# Editing a Helical Minibinder Against a Streptomyces DUF6086 Protein

The target was a DUF6086 family protein from Streptomyces, possibly a single domain of it: MSCFFRLEGEDVWNPSNFVARLFIEEARTLARLLEVESGIGDIVDDECELSTKEFLNFTIALAERHWNTNNPTLKDLLAAVTGINCVLLDRVGQDFSGLDSECRDFWRHRMHAISRGMPQG

The starting design was a 65-residue minibinder: DEEEEELKMFEDMMALFQEKLAALQIALASGADSPEDEKFMKKLAEYYAEMLKLMEKFLKKFFKN

Co-folded model of the target and the binder:
């Protein structure tokens, strides 16, 4: 069984249920620690709605924390969720203007590799 | 067959969480981090530790051994 993540009415990612649950729990935990809303809704009928405003704000917070930490372990853990979020938002045309240009370029470069493992359905 | 595949996927997730927790514990032991990073990593380690406990209980209850 698989789950469809939806953003702005588009199917943006169709992982297995195990991958979806893992992502949701990790992302929600990180949002809580960053003190922002995740924008991640409940799974209903194998679909998970993402609220664009909150999900973008969450992703910006992730990217900024990743950019500003010097701890390589924390960078790696933040990067995993940040990369996925960036791919999902890019698929609906978000431009990440809320990030510094260097940080934005960093994620644009990495999104190509990350997106290859992320089927849209 | 499907139960064996689900068990392996579950065990692989546990191993992944164990690796993440171990990496955080090593990083915290270094003591070279900012207070904000130390607090963040401690809370994240608590999350992985709690999830591993829940996953272990679930494994024993539903998959045996």

The site was mostly helical. Target Leu30, Leu33, Leu34, Leu74, Leu77 and Leu78 formed a hydrophobic patch bordered by Glu26, Thr29, Arg65 and Thr73, while Phe18 and Leu22 offered a further nonpolar surface. The binder covered this site with two helices. All structures here, and every gain, loss or tie in binding, were computed rather than measured.

Design 1. Once p.Phe17Tyr was in the sequence, predicted affinity was higher than at the start. In the binder's first helix, Tyr17 lay against target Leu22 as phenylalanine had, and binder Tyr47 gained contact with target Glu25. Tyrosine keeps the ring and adds a hydroxyl, which may suit a partly exposed position, although these contacts did not establish the cause. This became the running best.

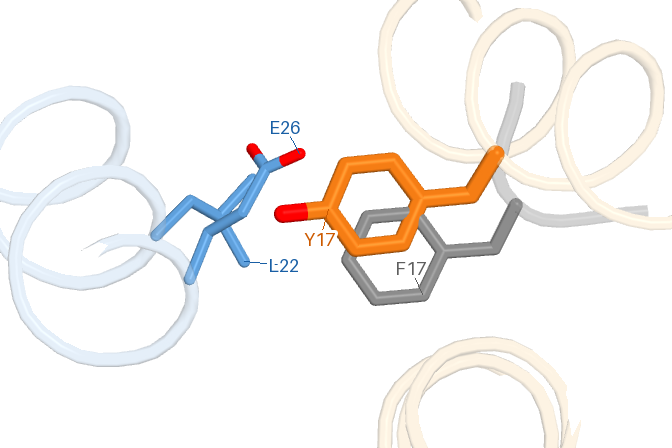
The p.Phe17Tyr edit beside target Leu22 and Glu26, with the old side chain gray, the new one orange and target residues blue. Each close-up shows one of several predicted models, with close polar atoms joined by dashes; the discussion ignores those that don't recur across predictions.

Design 2. The edits were p.Met13Gln/p.Asp37Arg, and predicted binding worsened greatly, leaving no reliable model of the complex. Binder Met13 had covered target Phe18 and Leu22. Asp37, in the second helix, had formed a salt bridge with target Arg65 and a hydrogen bond to Thr69. Arginine there would face another positive charge, a plausible cause, though the edits were not separated. Both were discarded.

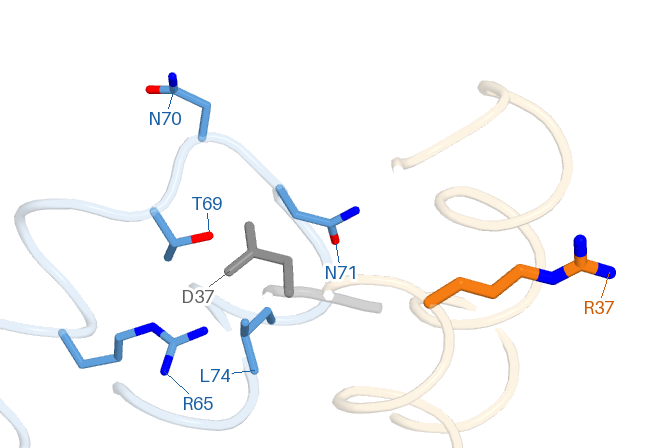
The p.Asp37Arg edit, laid onto the earlier design's pose, near target Arg65, Thr69 and Leu74.

Design 3. When p.Ala23Leu was put into the binder, modelled affinity fell. Ala23, in the first helix, only grazed target Thr73, and leucine did no more. The added hydrophobic bulk found no new partner, but the contacts did not explain why it did harm. Alanine stayed.

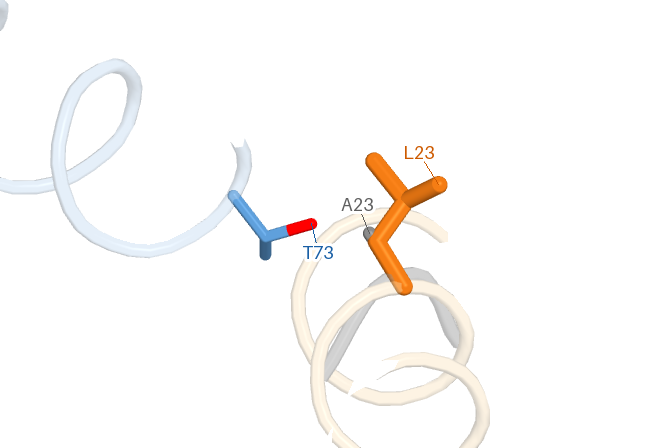
The p.Ala23Leu edit near target Thr73.

Design 4. With p.Leu44Ala, predicted binding deteriorated relative to the running best. Binder Leu44 had reached from the second helix to target Leu30 and Leu77, whereas alanine met only Leu33. Some peripheral contacts appeared, but binder Phe10, Tyr17 and Lys20 lost their packing on target Phe18, Leu22 and Leu77, respectively. A methyl group was probably too short to fill the leucine patch, and Leu44 was retained.

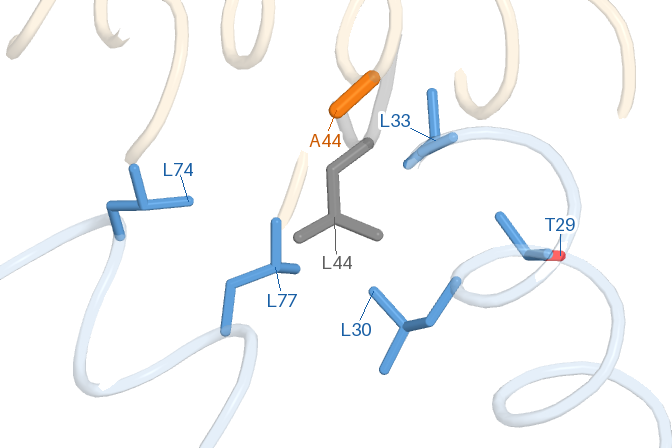
The p.Leu44Ala edit among target Leu30, Leu33 and Leu77.

Design 5. When p.Ala23Gln/p.Lys43Ala was tested, it came out far behind the running best in the prediction, with no dependable binding arrangement. Binder Lys43 had rested on target Leu33, presumably through its hydrocarbon stem. Shortening it could have uncovered that leucine, while glutamine enlarged a position that scarcely reached target Thr73. Either edit might have been responsible, and neither was kept.

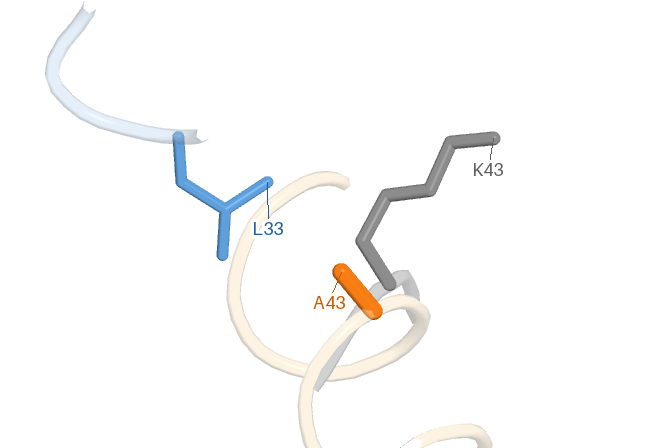
The p.Lys43Ala edit beside target Leu33.

Design 6. The p.Ala23Phe variant was predicted to be much less able to bind, and could not be placed on the target with confidence. Leucine, glutamine and phenylalanine had now all fared worse than binder Ala23, although glutamine was not tested alone. This suggested that the position near target Thr73 favored a small residue, so slight contact need not mean spare room. The edit was dropped.

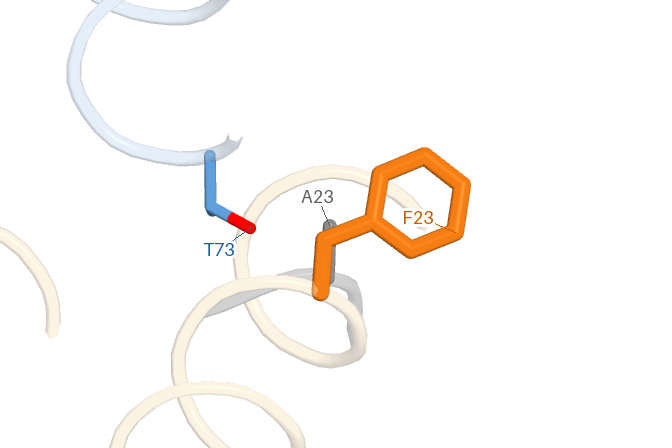
The p.Ala23Phe edit near target Thr73.

Design 7. Once p.Tyr47His was in place, computed affinity was far lower. In the second helix, binder Tyr47 had spread across target Glu25, Glu26 and Thr29 and donated a hydrogen bond to the Glu26 backbone. Histidine touched only Thr29, to which it hydrogen-bonded, and binder Tyr17 lost contact with target Leu22. The smaller, more polar ring apparently covered too little of the target helix, and it was not adopted.

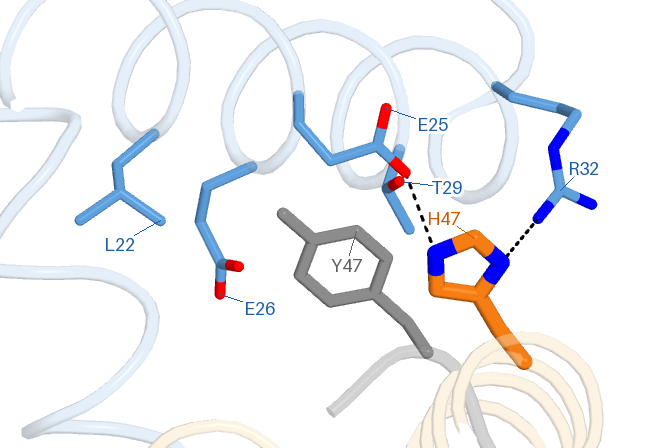
The p.Tyr47His edit near target Glu25, Glu26 and Thr29.

Design 8. The next edit was p.Tyr47Phe, and predicted binding improved. Binder Phe47 preserved the packing across target Glu25, Glu26 and Thr29. The backbone hydrogen bond disappeared, as did contact between binder Leu44 and target Leu77. Together with the histidine result, this implied that a broad nonpolar ring mattered more here than hydrogen bonding, since even glutamates offer methylene groups to pack against. This became the running best.

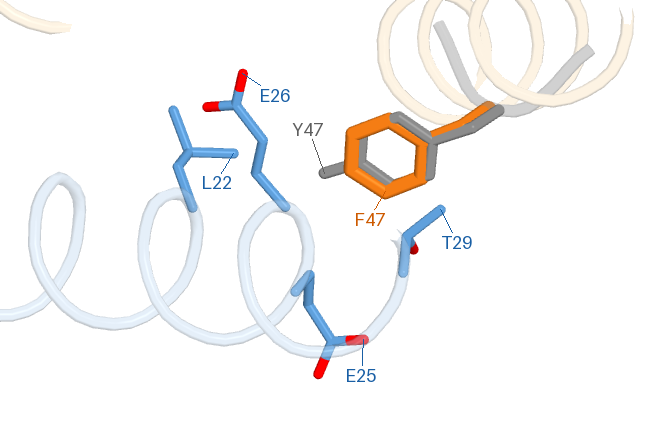
The p.Tyr47Phe edit against target Glu25, Glu26 and Thr29.

Design 9. When p.Leu44Asp/p.Phe47Tyr was introduced, modelled affinity fell steeply and no credible complex emerged. Binder position 47 merely reverted to a residue that had supported a complex before. Suspicion therefore fell on Asp44, which would place a carboxylate, costly to strip of water, where leucine had met target Leu30 and Leu33. Both edits were set aside.

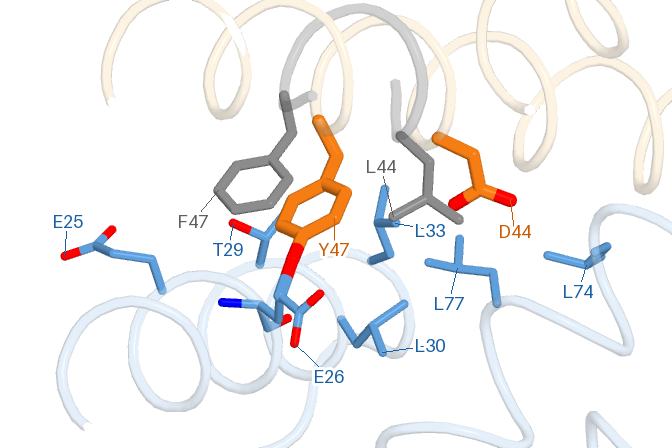
The p.Leu44Asp/p.Phe47Tyr edits near target Glu25, Glu26, Thr29, Leu30 and Leu33.

Design 10. With p.Met9Glu/p.Phe40Met, predicted binding improved over the running best. In the binder's first helix, Glu9 kept methionine's contact with target Val19 and replaced packing on Ser16 with a hydrogen bond. In the second, Met40 still met target Leu33, Leu34, Arg65 and Leu74, but no longer reached Leu30 or Leu78. The new polar bond or methionine's flexible fit could have helped, and neither edit could be credited alone. Both entered the running best.

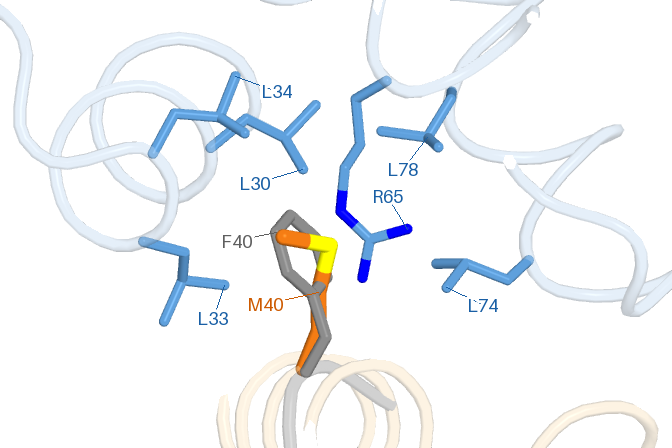
The p.Phe40Met edit among target Leu30, Leu33, Leu34, Arg65, Leu74 and Leu78.

Design 11. When p.Leu24Ile/p.Ala27Thr was tested, it came out roughly level with the running best in predicted binding. In the first helix, Ile24 kept target Leu77 but lost Thr73, and Thr27 only brushed Asn71 and Thr73, where alanine had packed on the latter. Elsewhere, binder Asp37 hydrogen-bonded to target Thr69, Met41 reached Thr73 and Leu44 reached Leu77. These gains may have offset the losses, but the pair was not carried forward.

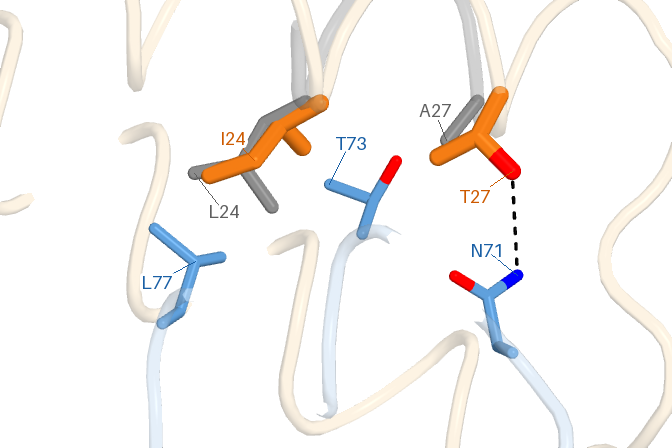
The p.Leu24Ile/p.Ala27Thr edits near target Asn71, Thr73 and Leu77.

Design 12. The p.Leu24Phe variant was expected to be less able to bind the target. The ring retained leucine's contacts with target Thr73 and Leu77 and added Leu74. Meanwhile, binder Lys20 lost its hold on Leu77 and binder Leu44 gained one. The larger side chain may have disturbed its neighbors' fit despite touching more of the target. Leu24 remained.

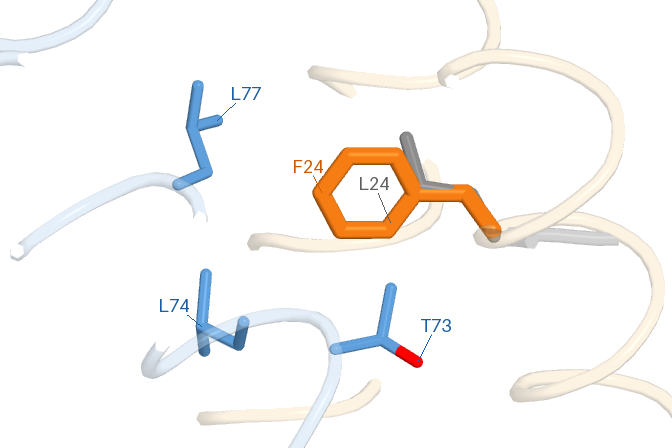
The p.Leu24Phe edit beside target Thr73, Leu74 and Leu77.

Design 13. Once p.Leu24Lys was in the sequence, predicted affinity was much lower, and the binder had no trustworthy placement. Lysine would bring a charge to the spot where leucine had covered target Thr73 and Leu77. Burying that charge without an acidic partner was the likely difficulty, and the edit was rejected.

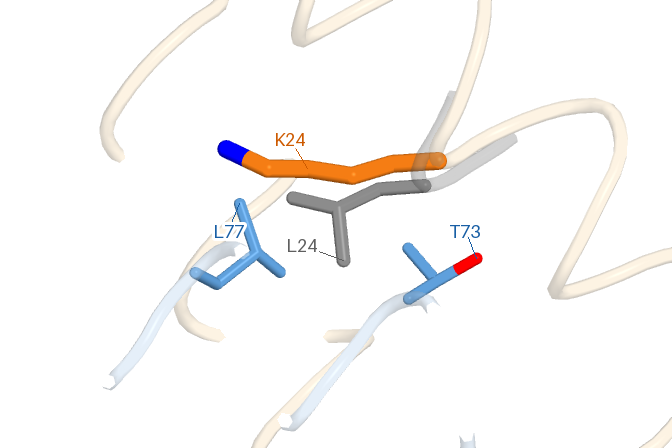
The p.Leu24Lys edit near target Thr73 and Leu77.

Design 14. The edit was p.Leu24His, and computed binding worsened sharply. Binder His24 touched target Leu77 but lost Thr73, while binder Asp37 gained a hydrogen bond to target Thr69. Isoleucine had shown a similar pattern without a penalty in design 11, so histidine's polarity and shape were likelier causes than the lost contact. Position 24 appeared to prefer a medium aliphatic side chain, and leucine stayed.

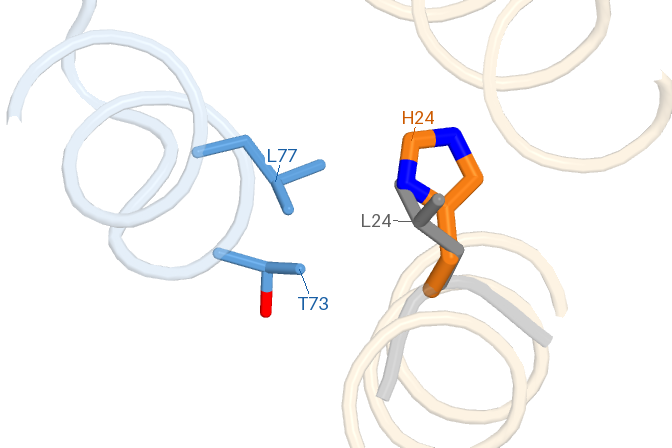
The p.Leu24His edit near target Thr73 and Leu77.

Design 15. When p.Phe10Val was put into the binder, modelled affinity roughly held. Valine, early in the first helix, still met target Phe18, suggesting that an aromatic ring was unnecessary. Binder Lys20 lost its salt bridge to target Glu26, and Met51 and Met55 lost contact with Glu25 and Leu22, respectively, without evident cost. The running best kept Phe10.

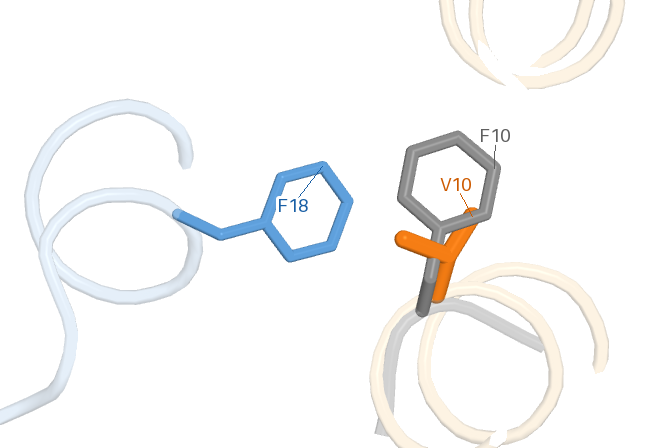
The p.Phe10Val edit beside target Phe18.

Design 16. With p.Lys20Glu/p.Met51Asp, predicted binding deteriorated severely. Binder Glu20 still lay against target Leu77, but now brought a negative charge close to Glu26, lysine's former salt-bridge partner. In the second helix, Asp51 similarly confronted target Glu25, which methionine had packed against. Since design 15 had lost both original interactions with those glutamates harmlessly, repulsion was the likelier explanation, though each edit's share was unknown. Neither was retained.

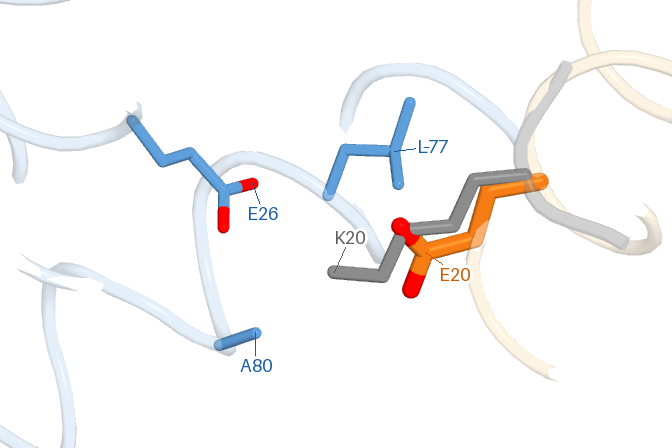
The p.Lys20Glu edit near target Glu26, Leu77 and Ala80.

Design 17. When p.Asp37Ser/p.Leu44Asn was tested, it came out far behind the running best in the prediction, without a convincing bound structure. Serine could not reproduce binder Asp37's salt bridge to target Arg65, and asparagine would put a polar amide against target Leu30 and Leu33. Either could have hurt, consistent with the earlier losses involving both positions. Both edits were discarded.

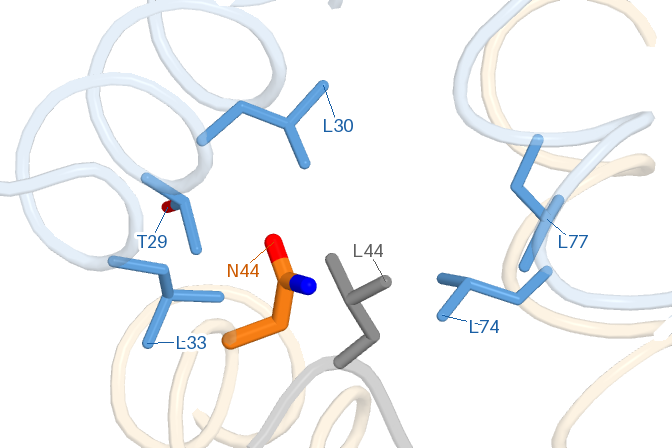
The p.Leu44Asn edit, laid onto the earlier design's pose, near target Leu30, Leu33 and Leu77.

Design 18. The p.Phe10Ile/p.Met13Ala variant was predicted to bind about as well as the running best. Both new residues touched target Phe18, although Ala13 fell short of Leu22. Binder Glu9 shifted its packing from target Val19 to Phe18, while Ala27 lost target Thr73 and Met55 lost Leu22. This end of the interface seemed tolerant of smaller nonpolar residues, but the running best was unchanged.

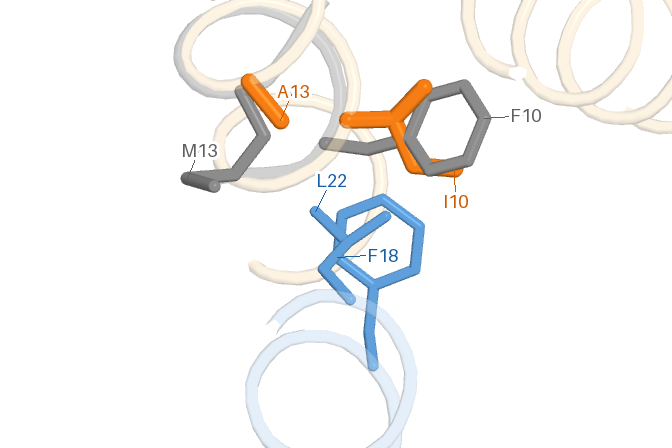
The p.Phe10Ile/p.Met13Ala edits near target Phe18 and Leu22.

Design 19. Once p.Met40Ala/p.Phe47Gln was in the sequence, predicted affinity was far lower, and no reliable complex was found. Alanine would withdraw most of the binder side chain that met target Leu33, Leu34, Arg65 and Leu74, while glutamine would remove the ring covering Glu25, Glu26 and Thr29. Both losses were plausible causes, and neither edit was kept.

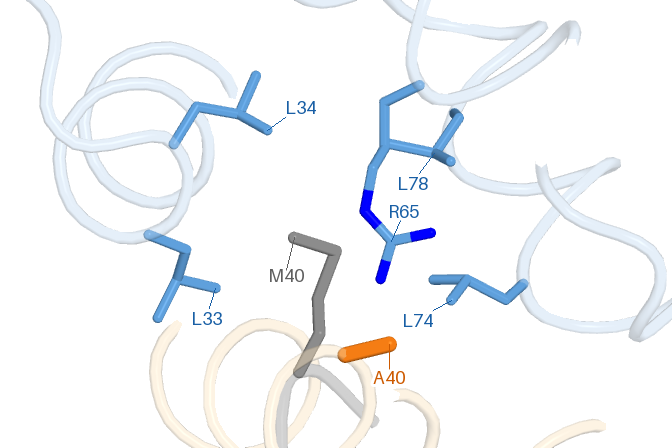
The p.Met40Ala edit, laid onto the earlier design's pose, near target Leu33, Leu34, Arg65 and Leu74.

The overall best was design 10, which carried p.Met9Glu/p.Phe17Tyr/p.Phe40Met/p.Tyr47Phe. It was predicted to bind far better than the starting design, and its confidently modelled interface included a hydrogen bond from binder Tyr17 to the backbone of target Leu22.

Its sequence was: DEEEEELKEFEDMMALYQEKLAALQIALASGADSPEDEKMMKKLAEFYAEMLKLMEKFLKKFFKN

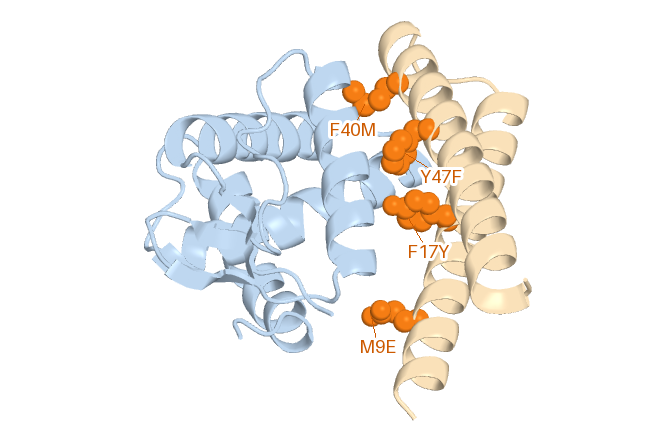
The final complex, with the target pale blue, the binder pale orange and the side chains that differ from the start shown as orange spheres.

For this target, the predictions favored a nonpolar core of well-fitting side chains: binder Leu44 against target Leu30 and Leu33, a medium aliphatic residue at 24 against Leu77, and Phe47 across Glu25, Glu26 and Thr29. They also favored Tyr17 beside target Leu22 and, as a pair, Met40 on the leucine patch with Glu9 near Ser16. Asp37 facing target Arg65 and Lys20 facing Glu26 supplied complementary charges, though neither was edited alone. Binder positions 10 and 13, over target Phe18, accepted smaller nonpolar residues. The predictions argued against enlarging binder Ala23, shrinking Leu44, putting a ring at 24, placing polar or charged groups at 24 or 44, replacing the ring at 47 with a smaller polar group, and setting like charges opposite target Glu25, Glu26 or Arg65.